User: A tryptophan sits in a loop at this site on a probable nicotinate-nucleotide adenylyltransferase from Candidatus Izimaplasma. How does a 63-residue minibinder meet it?

Target: MKIVFGGAFNPVTNAHIEVYKYVISKMEADTFIFLPVSNAYTKSELVSNHHRKNMLELATKKYDSISICDLELEDSDYLGTYQSLIRLSDKYNCDIAFVVGADNLLMMRKWINIEGILSEFKIIVLGRNGIDINKVIKQDIILKKHINSFIIYKDFKLDISSTNFRETFNKELVNSEVFDYIVKNKLYRGE

Starting binder: QEEEEEEEDLTIEEQALFEQFQRQFGDFFGGMSKADLMKKAKNFFGDNPKLLEEFREILKELQ

Co-folded model of the target and the binder:
């Protein structure tokens, strides 16, 4: 099984690394794949794909079971999570589980081909304060139909975010080499 | 009269924008307030009232 963690990583923070650590403490996987989204799409506020990939590499280099996947960075248009997971499943010929936070679950029911995702893949749902995961799943007819596709870990409680880093520039929220990279390349400082 | 208009199905293009917004701003590690999220949504979705109303409904479920 390979575990896929999609996100902007703008920048990658210590919280993203804690997701890796938490999930591998709960289940066995061959690889934990960071899947960054491209900034090539309309209205993107993300720093360049090259910078975000370099920061991911700096934050993850000491972990042998982590890989970074360029799949979406090489796409000319956003194709959706289903297409990314299908391509990864075909490439590796293995079971795939996709990581989401409980707040992502509120938006997931509107994803392109959500029923295809839930039919073919497992969804790892990590807890976030104030969200009743079981209630959210049960109140949606499509999510409820596929309730066995969800792997739920309610006790994850980490509030650090890329937005908080970008707003505060608190160096304790990111890997120290990532912080040095940000300063050296003058990222997030309103150029 | 159309009383249920905010529940209209999203087009593929609208769903793609919704997923992209989630990938950019909706990471579950976010400390962003509902007001800040709505400001980001208005900027990202522009003048698409269907997407904005859908997002408002999602924010009602957020604690």
């Amino acid at each position: 099984m390979k575990i896929v963690f999609g996100g902007a990583f703008n920048p990658v923070t210590n919280a993203h690394i804690e997701v890796y650590k938490y999930v591998i403490s709960k289940m066995e996987a061959d690889t934990f794949i960071f899947l960054p989204v491209s900034n090539a799409y309309t209205k993107s506020e993300l720093v360049s794909n090259h910078h975000r990939k370099n920061m991911l590499e700096l934050a993850t280099k000491k972990y042998d079971s982590i890989s970074i996947c360029d799949l979406e960075l090489e796409d000319s248009d956003y194709l959706g999570t289903y297409q990314s997971l299908i391509r990864l499943s075909d490439k590796y010929n293995c079971d795939i589980a996709f990581v989401v936070g409980a707040d992502n679950l509120l938006m997931m029911r509107k994803w392109i081909n959500i029923e295809g995702i839930l039919s073919e893949f497992k969804i790892i749902v990590l807890g976030r304060n104030g969200i009743d995961i079981n209630k959210v799943i049960k109140q949606d007819i499509i999510l409820k139909k596929h309730i066995n596709s969800f792997i739920i870990y309610k006790d994850f409680k980490l509030d650090i975010s890329s937005t908080n880093f970008r707003e505060t520039f608190n160096k304790e929220l990111v890997n120290s080499e990532v912080f040095d990279y940000i300063v050296k390349n003058k990222l997030y400082r309103g150029e | 009269q159309e009383e249920e208009e905010e529940e209209e199905d999203l087009t593929i293009e609208e769903q793609a924008l919704f997923e992209q917004f989630q990938r950019q701003f909706g990471d579950f590690f976010g400390g962003m307030s509902k007001a800040d999220l709505m400001k980001k949504a208005k900027n990202f979705f522009g003048d698409n009232p269907k997407l904005l109303e859908e997002f408002r409904e999602i924010l009602k479920e957020l604690q």

Expert: The binder's first helix lies against that residue, the target's Trp111, while its third helix covers the target's Leu106 and Met107. All structures, and the effects of every swap, are inferred from computer predictions, not measured.

User: The first round changes the binder's glutamine 24 to threonine and aspartate 27 to lysine. What happens?

Expert: Gln24 rests on the target's Leu46, and Asp27 only grazes its His16 and Arg128. The design ranks about level with the parent, the best design so far, which stays. Thr24 still meets Leu46, and Lys27 makes little contact.

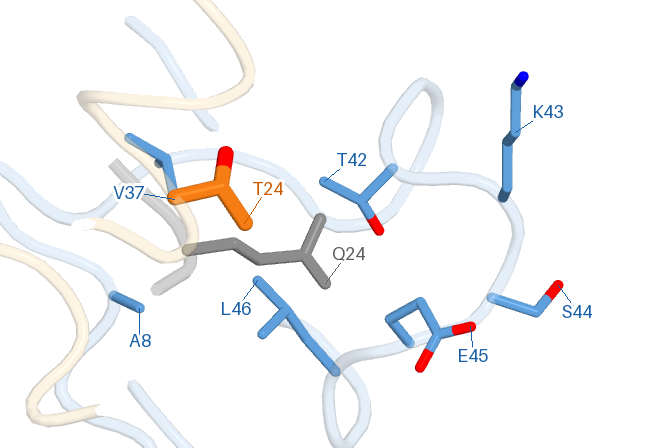
Glutamine 24 to threonine near the target's Leu46, with the old side chain gray, the new one orange and target residues blue. In every panel, a dashed line is a polar contact in that particular model; the discussion ignores those that don't recur across predictions.

User: What about glutamate 19 to tyrosine with phenylalanine 25 to tryptophan?

Expert: Glu19 hydrogen-bonds to the target's Tyr78, Thr81 and Ile112 backbone and lies against Trp111. Phe25 touches the target's Glu45. Computed binding goes down sharply. No reliable pose emerges, so crowding by the larger rings is only a guess.

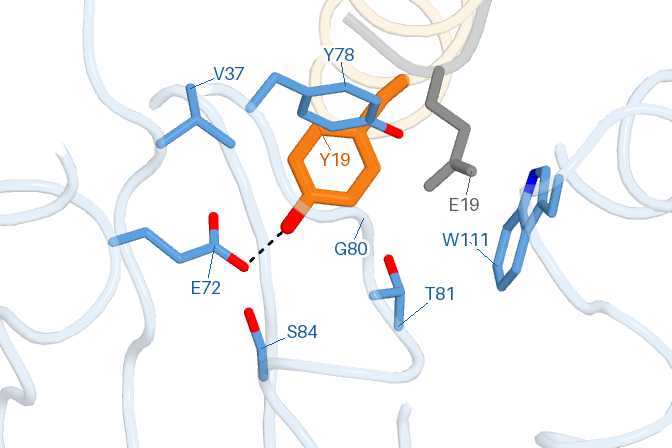
Glutamate 19 to tyrosine among the target's Tyr78, Thr81 and Trp111.

User: And glutamate 19 to phenylalanine with phenylalanine 29 to serine?

Expert: Glu19 has those same bonds, and Phe29 contacts the target's Phe5. This ranks far lower, with no dependable placement. A ring may fit poorly at 19, or serine may leave a hydrophobic gap at 29.

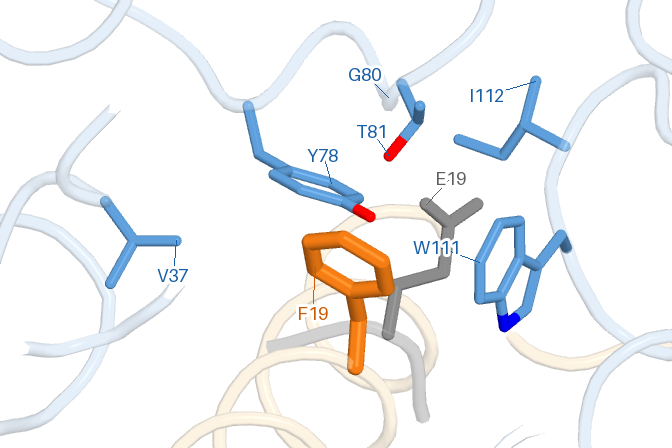
Glutamate 19 to phenylalanine beside the target's Tyr78 and Trp111.

User: How about glutamine 24 to tyrosine and phenylalanine 45 to arginine?

Expert: Gln24 leans on the target's Leu46, while Phe45, in the binder's second helix, has no consistent target contact. The pair ranks much worse. With the pose uncertain, contacts cannot explain why, though losing a hydrophobic residue could disturb the binder's fold.

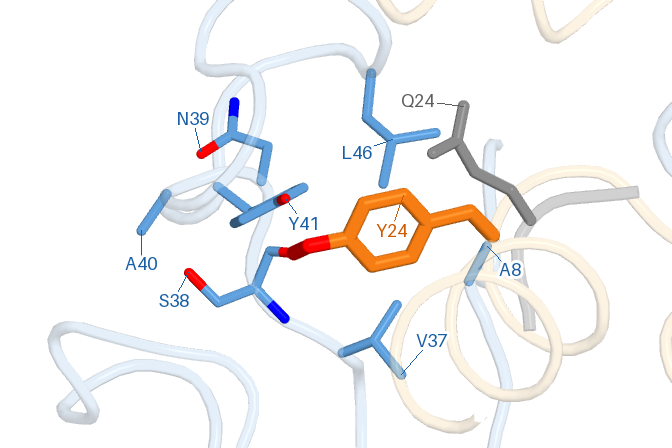
Glutamine 24 to tyrosine near the target's Val37, Tyr41 and Leu46.

User: What comes of glutamine 20 to histidine and phenylalanine 28 to aspartate?

Expert: Gln20 sits against the target's Tyr41 and Tyr78, and Phe28 brushes its Asp103, Asn104 and Arg128. Computed binding goes up, and this becomes the parent. His20 keeps both tyrosines and hydrogen-bonds to the target's Ser38 backbone. Asp28 bonds to the target's Ser162 and Thr163 and forms a salt bridge with Arg166. Backbone amides at a helix start, with an arginine nearby, typically suit a carboxylate, though either swap could contribute.

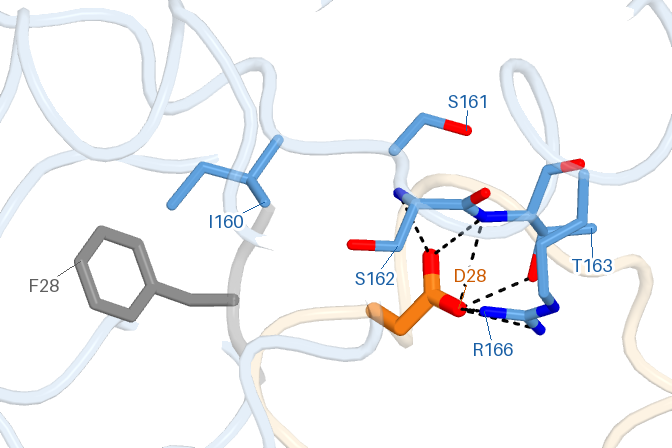
Phenylalanine 28 to aspartate by the target's Ser162, Thr163 and Arg166, with the old binder overlaid on the new pose.

User: Suppose we change glutamate 19 to aspartate and histidine 20 to glutamine?

Expert: Both contact the target's Tyr78, with Glu19 also reaching Ile112 and His20 reaching Ser38. The result ranks lower. Shorter Asp19 keeps Tyr78 and Thr81 but misses Ile112, while Gln20 trades its Ser38 bond for one to Tyr41. The binder's Gln15 also loses backbone bonds to the tryptophan loop, which may matter.

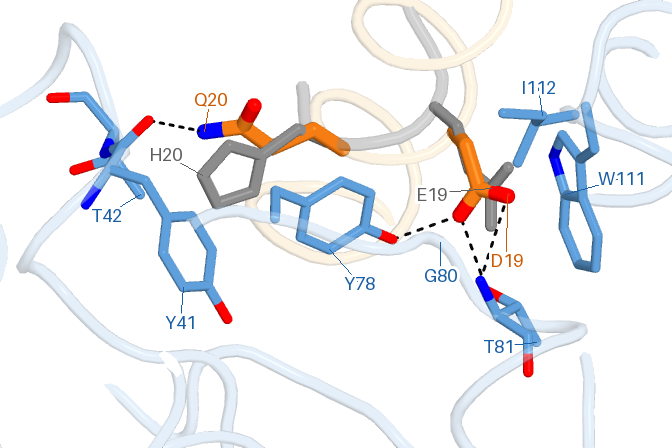
Glutamate 19 to aspartate and histidine 20 to glutamine near the target's Tyr41, Tyr78 and Trp111.

User: Then phenylalanine 18 to tryptophan with glutamine 24 to isoleucine?

Expert: Phe18 lies on the target's Met107 and Lys110. Gln24 now hydrogen-bonds to its Ser38 and Ser44, besides touching Leu46. The design ranks better, and both swaps carry forward. Trp18 retains the packing and adds a bond to the Met107 backbone, something phenylalanine's ring cannot donate. Ile24 nestles against the target's Thr42, Ser44 and Leu46, suggesting that nonpolar contact can replace the bonds there.

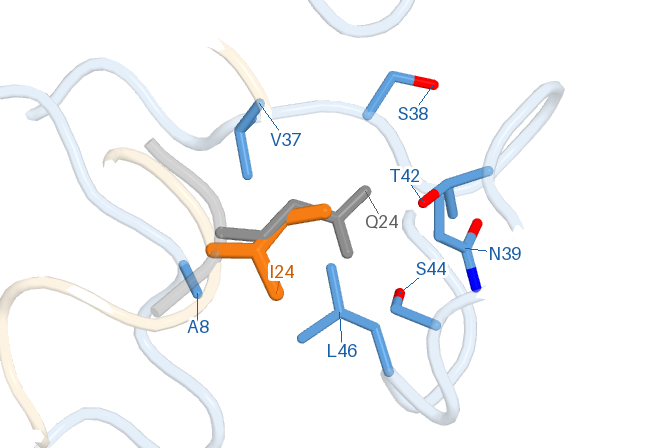
Glutamine 24 to isoleucine beside the target's Thr42, Ser44 and Leu46.

User: What of tryptophan 18 to valine and glutamate 19 to methionine?

Expert: Trp18 spans the target's Met107 and Lys110, and Glu19 bonds to its Thr81 and Ile112. Computed binding goes down a long way. Val18 reaches only Met107, and Met19 fills the pocket without hydrogen bonds. Lost surface and unpartnered polar groups are both plausible causes.

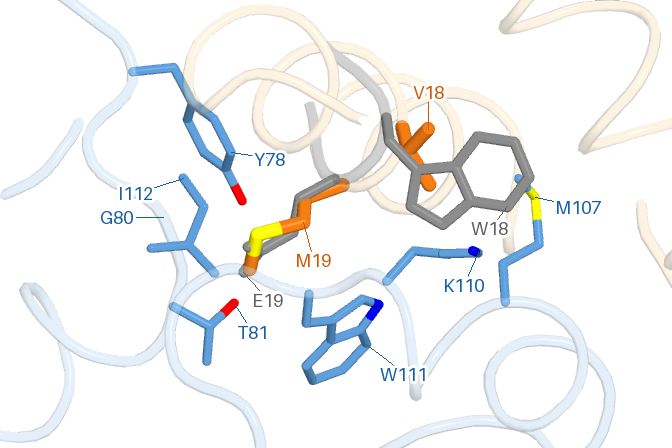
Tryptophan 18 to valine and glutamate 19 to methionine around the target's Thr81, Met107 and Trp111.

User: And glutamate 19 to glycine with glycine 26 to alanine?

Expert: Glu19 again holds the target's Thr81 and Ile112, while the Gly26 backbone bonds to its Arg128. The rank hardly moves, so the parent stays. Both new residues make only glancing contact. The contacts don't explain this tolerance, but it shows that Glu19 is not indispensable in these predictions.

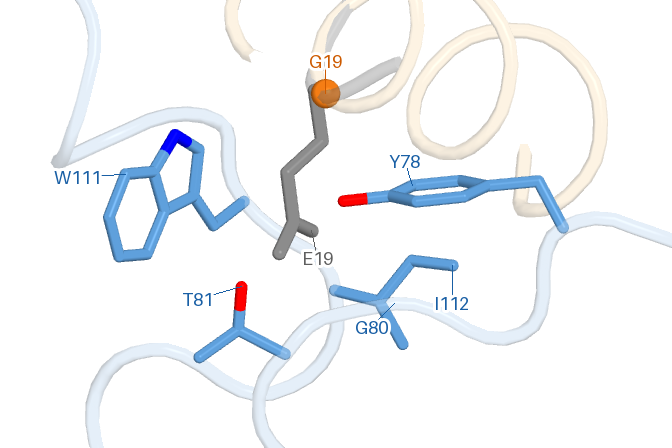
Glutamate 19 to glycine near the target's Tyr78, Thr81 and Trp111.

User: How do glutamate 7 to glutamine and aspartate 27 to tyrosine fare?

Expert: Glu7 has no steady partner, and Asp27 bonds to the target's His16 and Arg128. Computed binding is essentially unchanged, and neither swap is kept. Gln7 skims the target's Lys110. Tyr27 reaches the target's Phe5, Val100 and Ile160 and bonds to nearby backbone, but the binder's Asp28 loses packing, perhaps cancelling any gain.

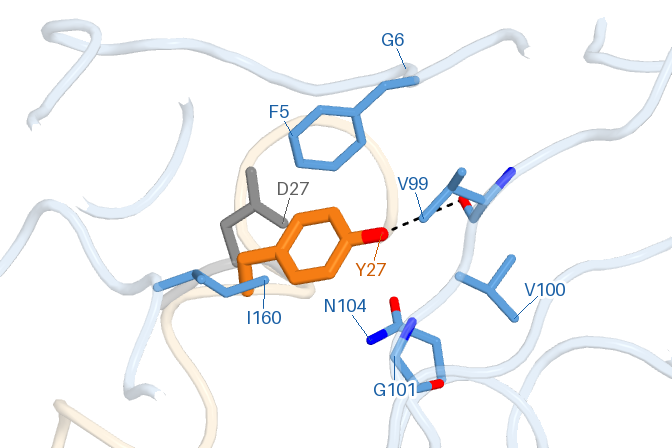
Aspartate 27 to tyrosine among the target's Phe5, Val100 and Ile160.

User: What about alanine 16 to aspartate and aspartate 28 to glycine?

Expert: Ala16 just brushes the target's Tyr78 and Ile112, whereas Asp28 engages its Ser162, Thr163 and Arg166. This one ranks worse. Asp16 remains peripheral, and Gly28 gives up the hydrogen bonds and salt bridge, the likelier cause.

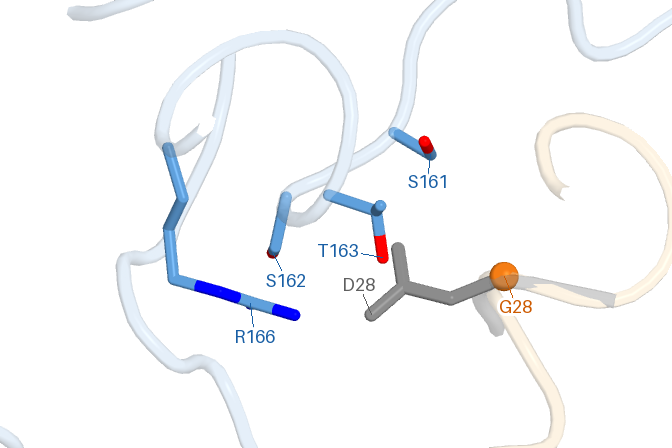
Aspartate 28 to glycine by the target's Ser162, Thr163 and Arg166.

User: Now glutamine 22 to asparagine with glutamate 54 to methionine?

Expert: Gln22 bonds to the target's Trp111 and Asn104 backbone and touches Met107. Glu54, in the binder's third helix, now scarcely meets the target's Lys110. The pair ranks higher and gives the new parent. Asn22 keeps Trp111 and Met107 and bonds to the Asn104 side chain, while Met54 lies against Lys110. The shorter amide may fit more neatly, and methionine may suit lysine's hydrocarbon stem, but their shares cannot be separated.

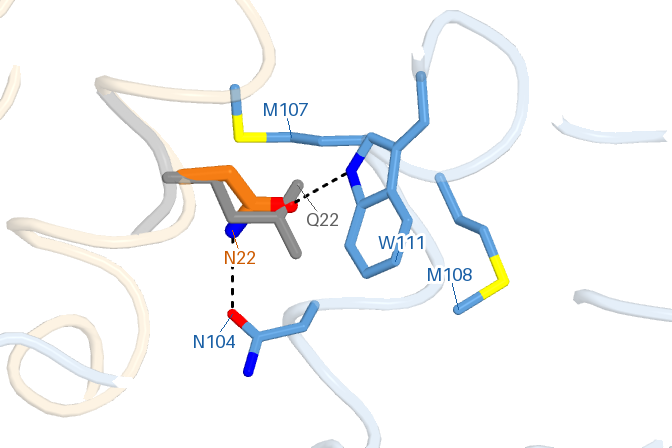
Glutamine 22 to asparagine between the target's Asn104, Met107 and Trp111.

User: And alanine 16 to valine with glutamate 61 to aspartate?

Expert: Ala16 sits at the edge of the target's Tyr78, and Glu61 rests on its Leu106. The design ranks about the same, leaving the parent in place. Val16 gains contact with Tyr78 as the binder's Arg23 loses it, and Asp61 keeps Leu106, so little seems to change overall.

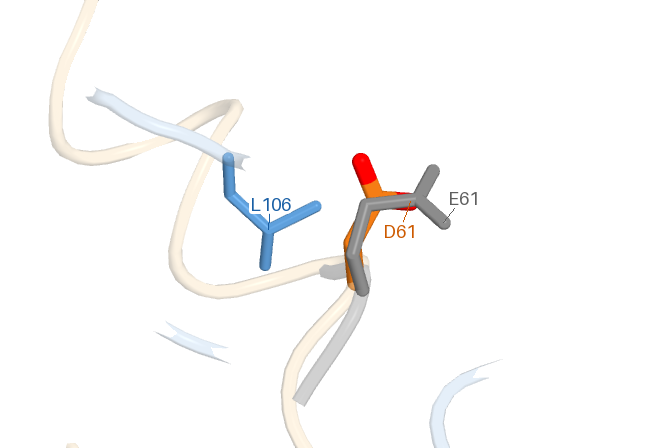
Glutamate 61 to aspartate next to the target's Leu106.

User: What follows from phenylalanine 29 to methionine and glutamate 61 to arginine?

Expert: Phe29 now presses on the target's Asp103 and Met107, with Glu61 on its Leu106. Computed binding goes down steeply. The pose shifts: Met29 keeps only a backbone bond to Asp103, Arg61 leaves Leu106, and the binder's Trp18 loses Lys110 and its bond to Met107. Either original residue might help seat the binder.

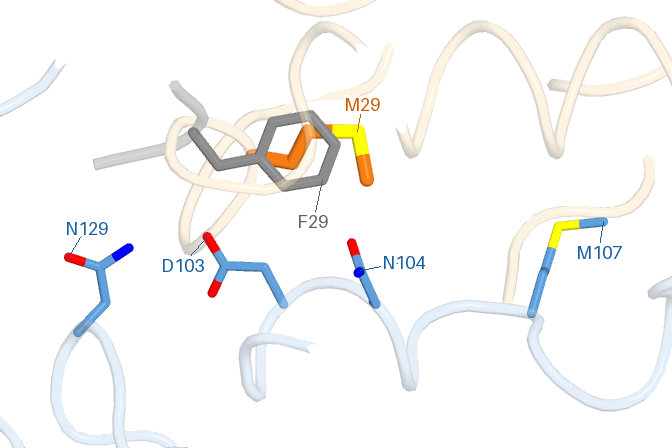
Phenylalanine 29 to methionine near the target's Asp103 and Met107.

User: How about glutamate 19 to serine and aspartate 28 to lysine?

Expert: Glu19 bonds to the target's Tyr78, Thr81 and Ile112, and Asp28 pairs with its Arg166. The design ranks far worse. Ser19 retains only Ile112, and Lys28 brings a positive charge close to Arg166. Since glycine is tolerated at 19, the charge reversal is the stronger suspect.

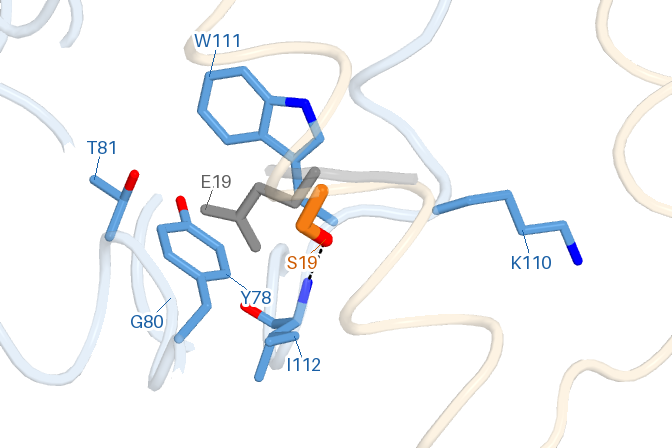
Glutamate 19 to serine near the target's Thr81, Trp111 and Ile112.

User: And arginine 23 to lysine with glycine 31 to phenylalanine?

Expert: Arg23 forms a salt bridge with the target's Glu72, bonds to Thr81 and touches Gly6, Val37 and Tyr78. Gly31 grazes the target's Ser161 and Thr163. Computed binding holds roughly steady, and the parent remains. Lys23 loses the bridge but bonds to Tyr78 and Thr81, so another long cation apparently serves. Phe31 settles on Thr163 while the binder's Asp28 loses some contact there.

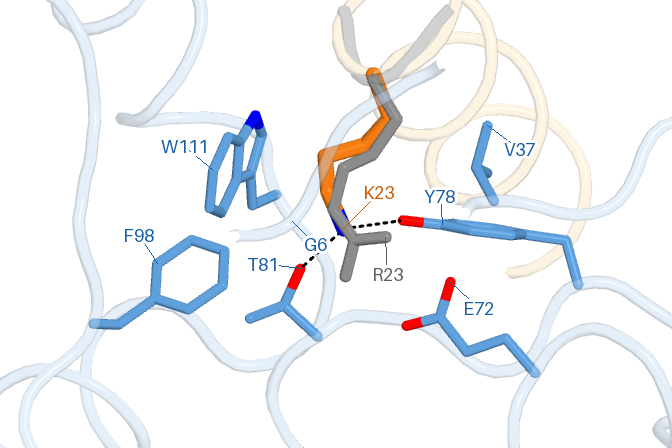
Arginine 23 to lysine among the target's Val37, Glu72, Tyr78 and Thr81.

User: What about tryptophan 18 to isoleucine and arginine 23 to glycine?

Expert: Trp18 covers the target's Met107 and Lys110, and Arg23 extends to its Glu72 and Thr81. Here the design ranks lower. Ile18 touches only Lys110, and Gly23 keeps just a backbone bond to the target's Ala8. The binder's Asn22 also lets go of Trp111, so removing both large side chains probably loosens the helix's fit.

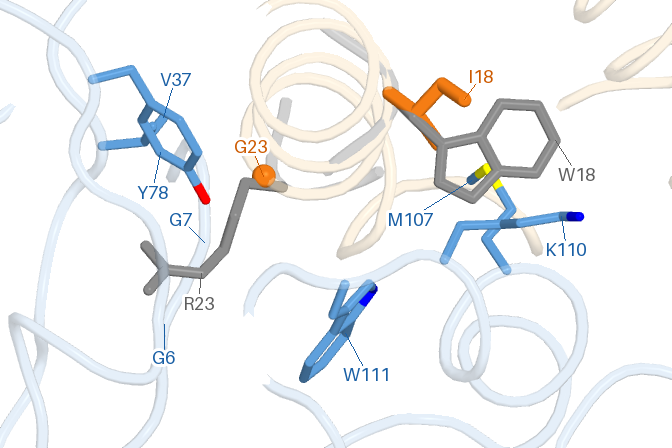
Tryptophan 18 to isoleucine and arginine 23 to glycine near the target's Val37, Met107 and Trp111.

User: Which design is best overall?

Expert: The parent carrying Trp18, His20, Asn22, Ile24, Asp28 and Met54 ranks far better than the start, with a confidently predicted interface.

Its sequence: QEEEEEEEDLTIEEQALWEHFNRIFGDDFGGMSKADLMKKAKNFFGDNPKLLEMFREILKELQ

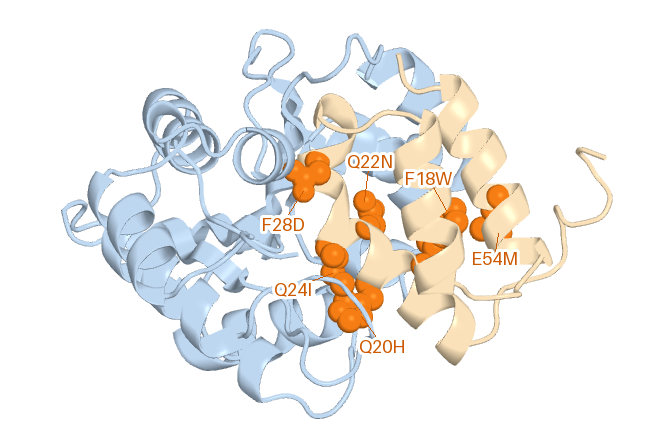
The final complex, with the target pale blue, the binder pale orange and changed side chains as orange spheres.

User: So what does this target want from a binder?

Expert: Swaps come in pairs, so individual preferences are inferences. The predictions favor an acidic residue at binder position 28, facing the target's Ser162, Thr163 and Arg166. They favor a large aromatic at 18 over Met107 and Lys110, a short amide at 22 between Asn104 and Trp111, and a long positive side chain at 23 near Thr81. Histidine at 20 suits the target's tyrosines, while isoleucine at 24, phenylalanine at 29 and methionine at 54 supply nonpolar contact. Glutamate is the safest choice at 19, although glycine can pass, and position 27 accepts varied chemistry.

The predictions disfavor designs with lysine or glycine at 28, smaller aliphatic residues at 18, aromatic rings or methionine at 19, or a replacement for the ring at 29.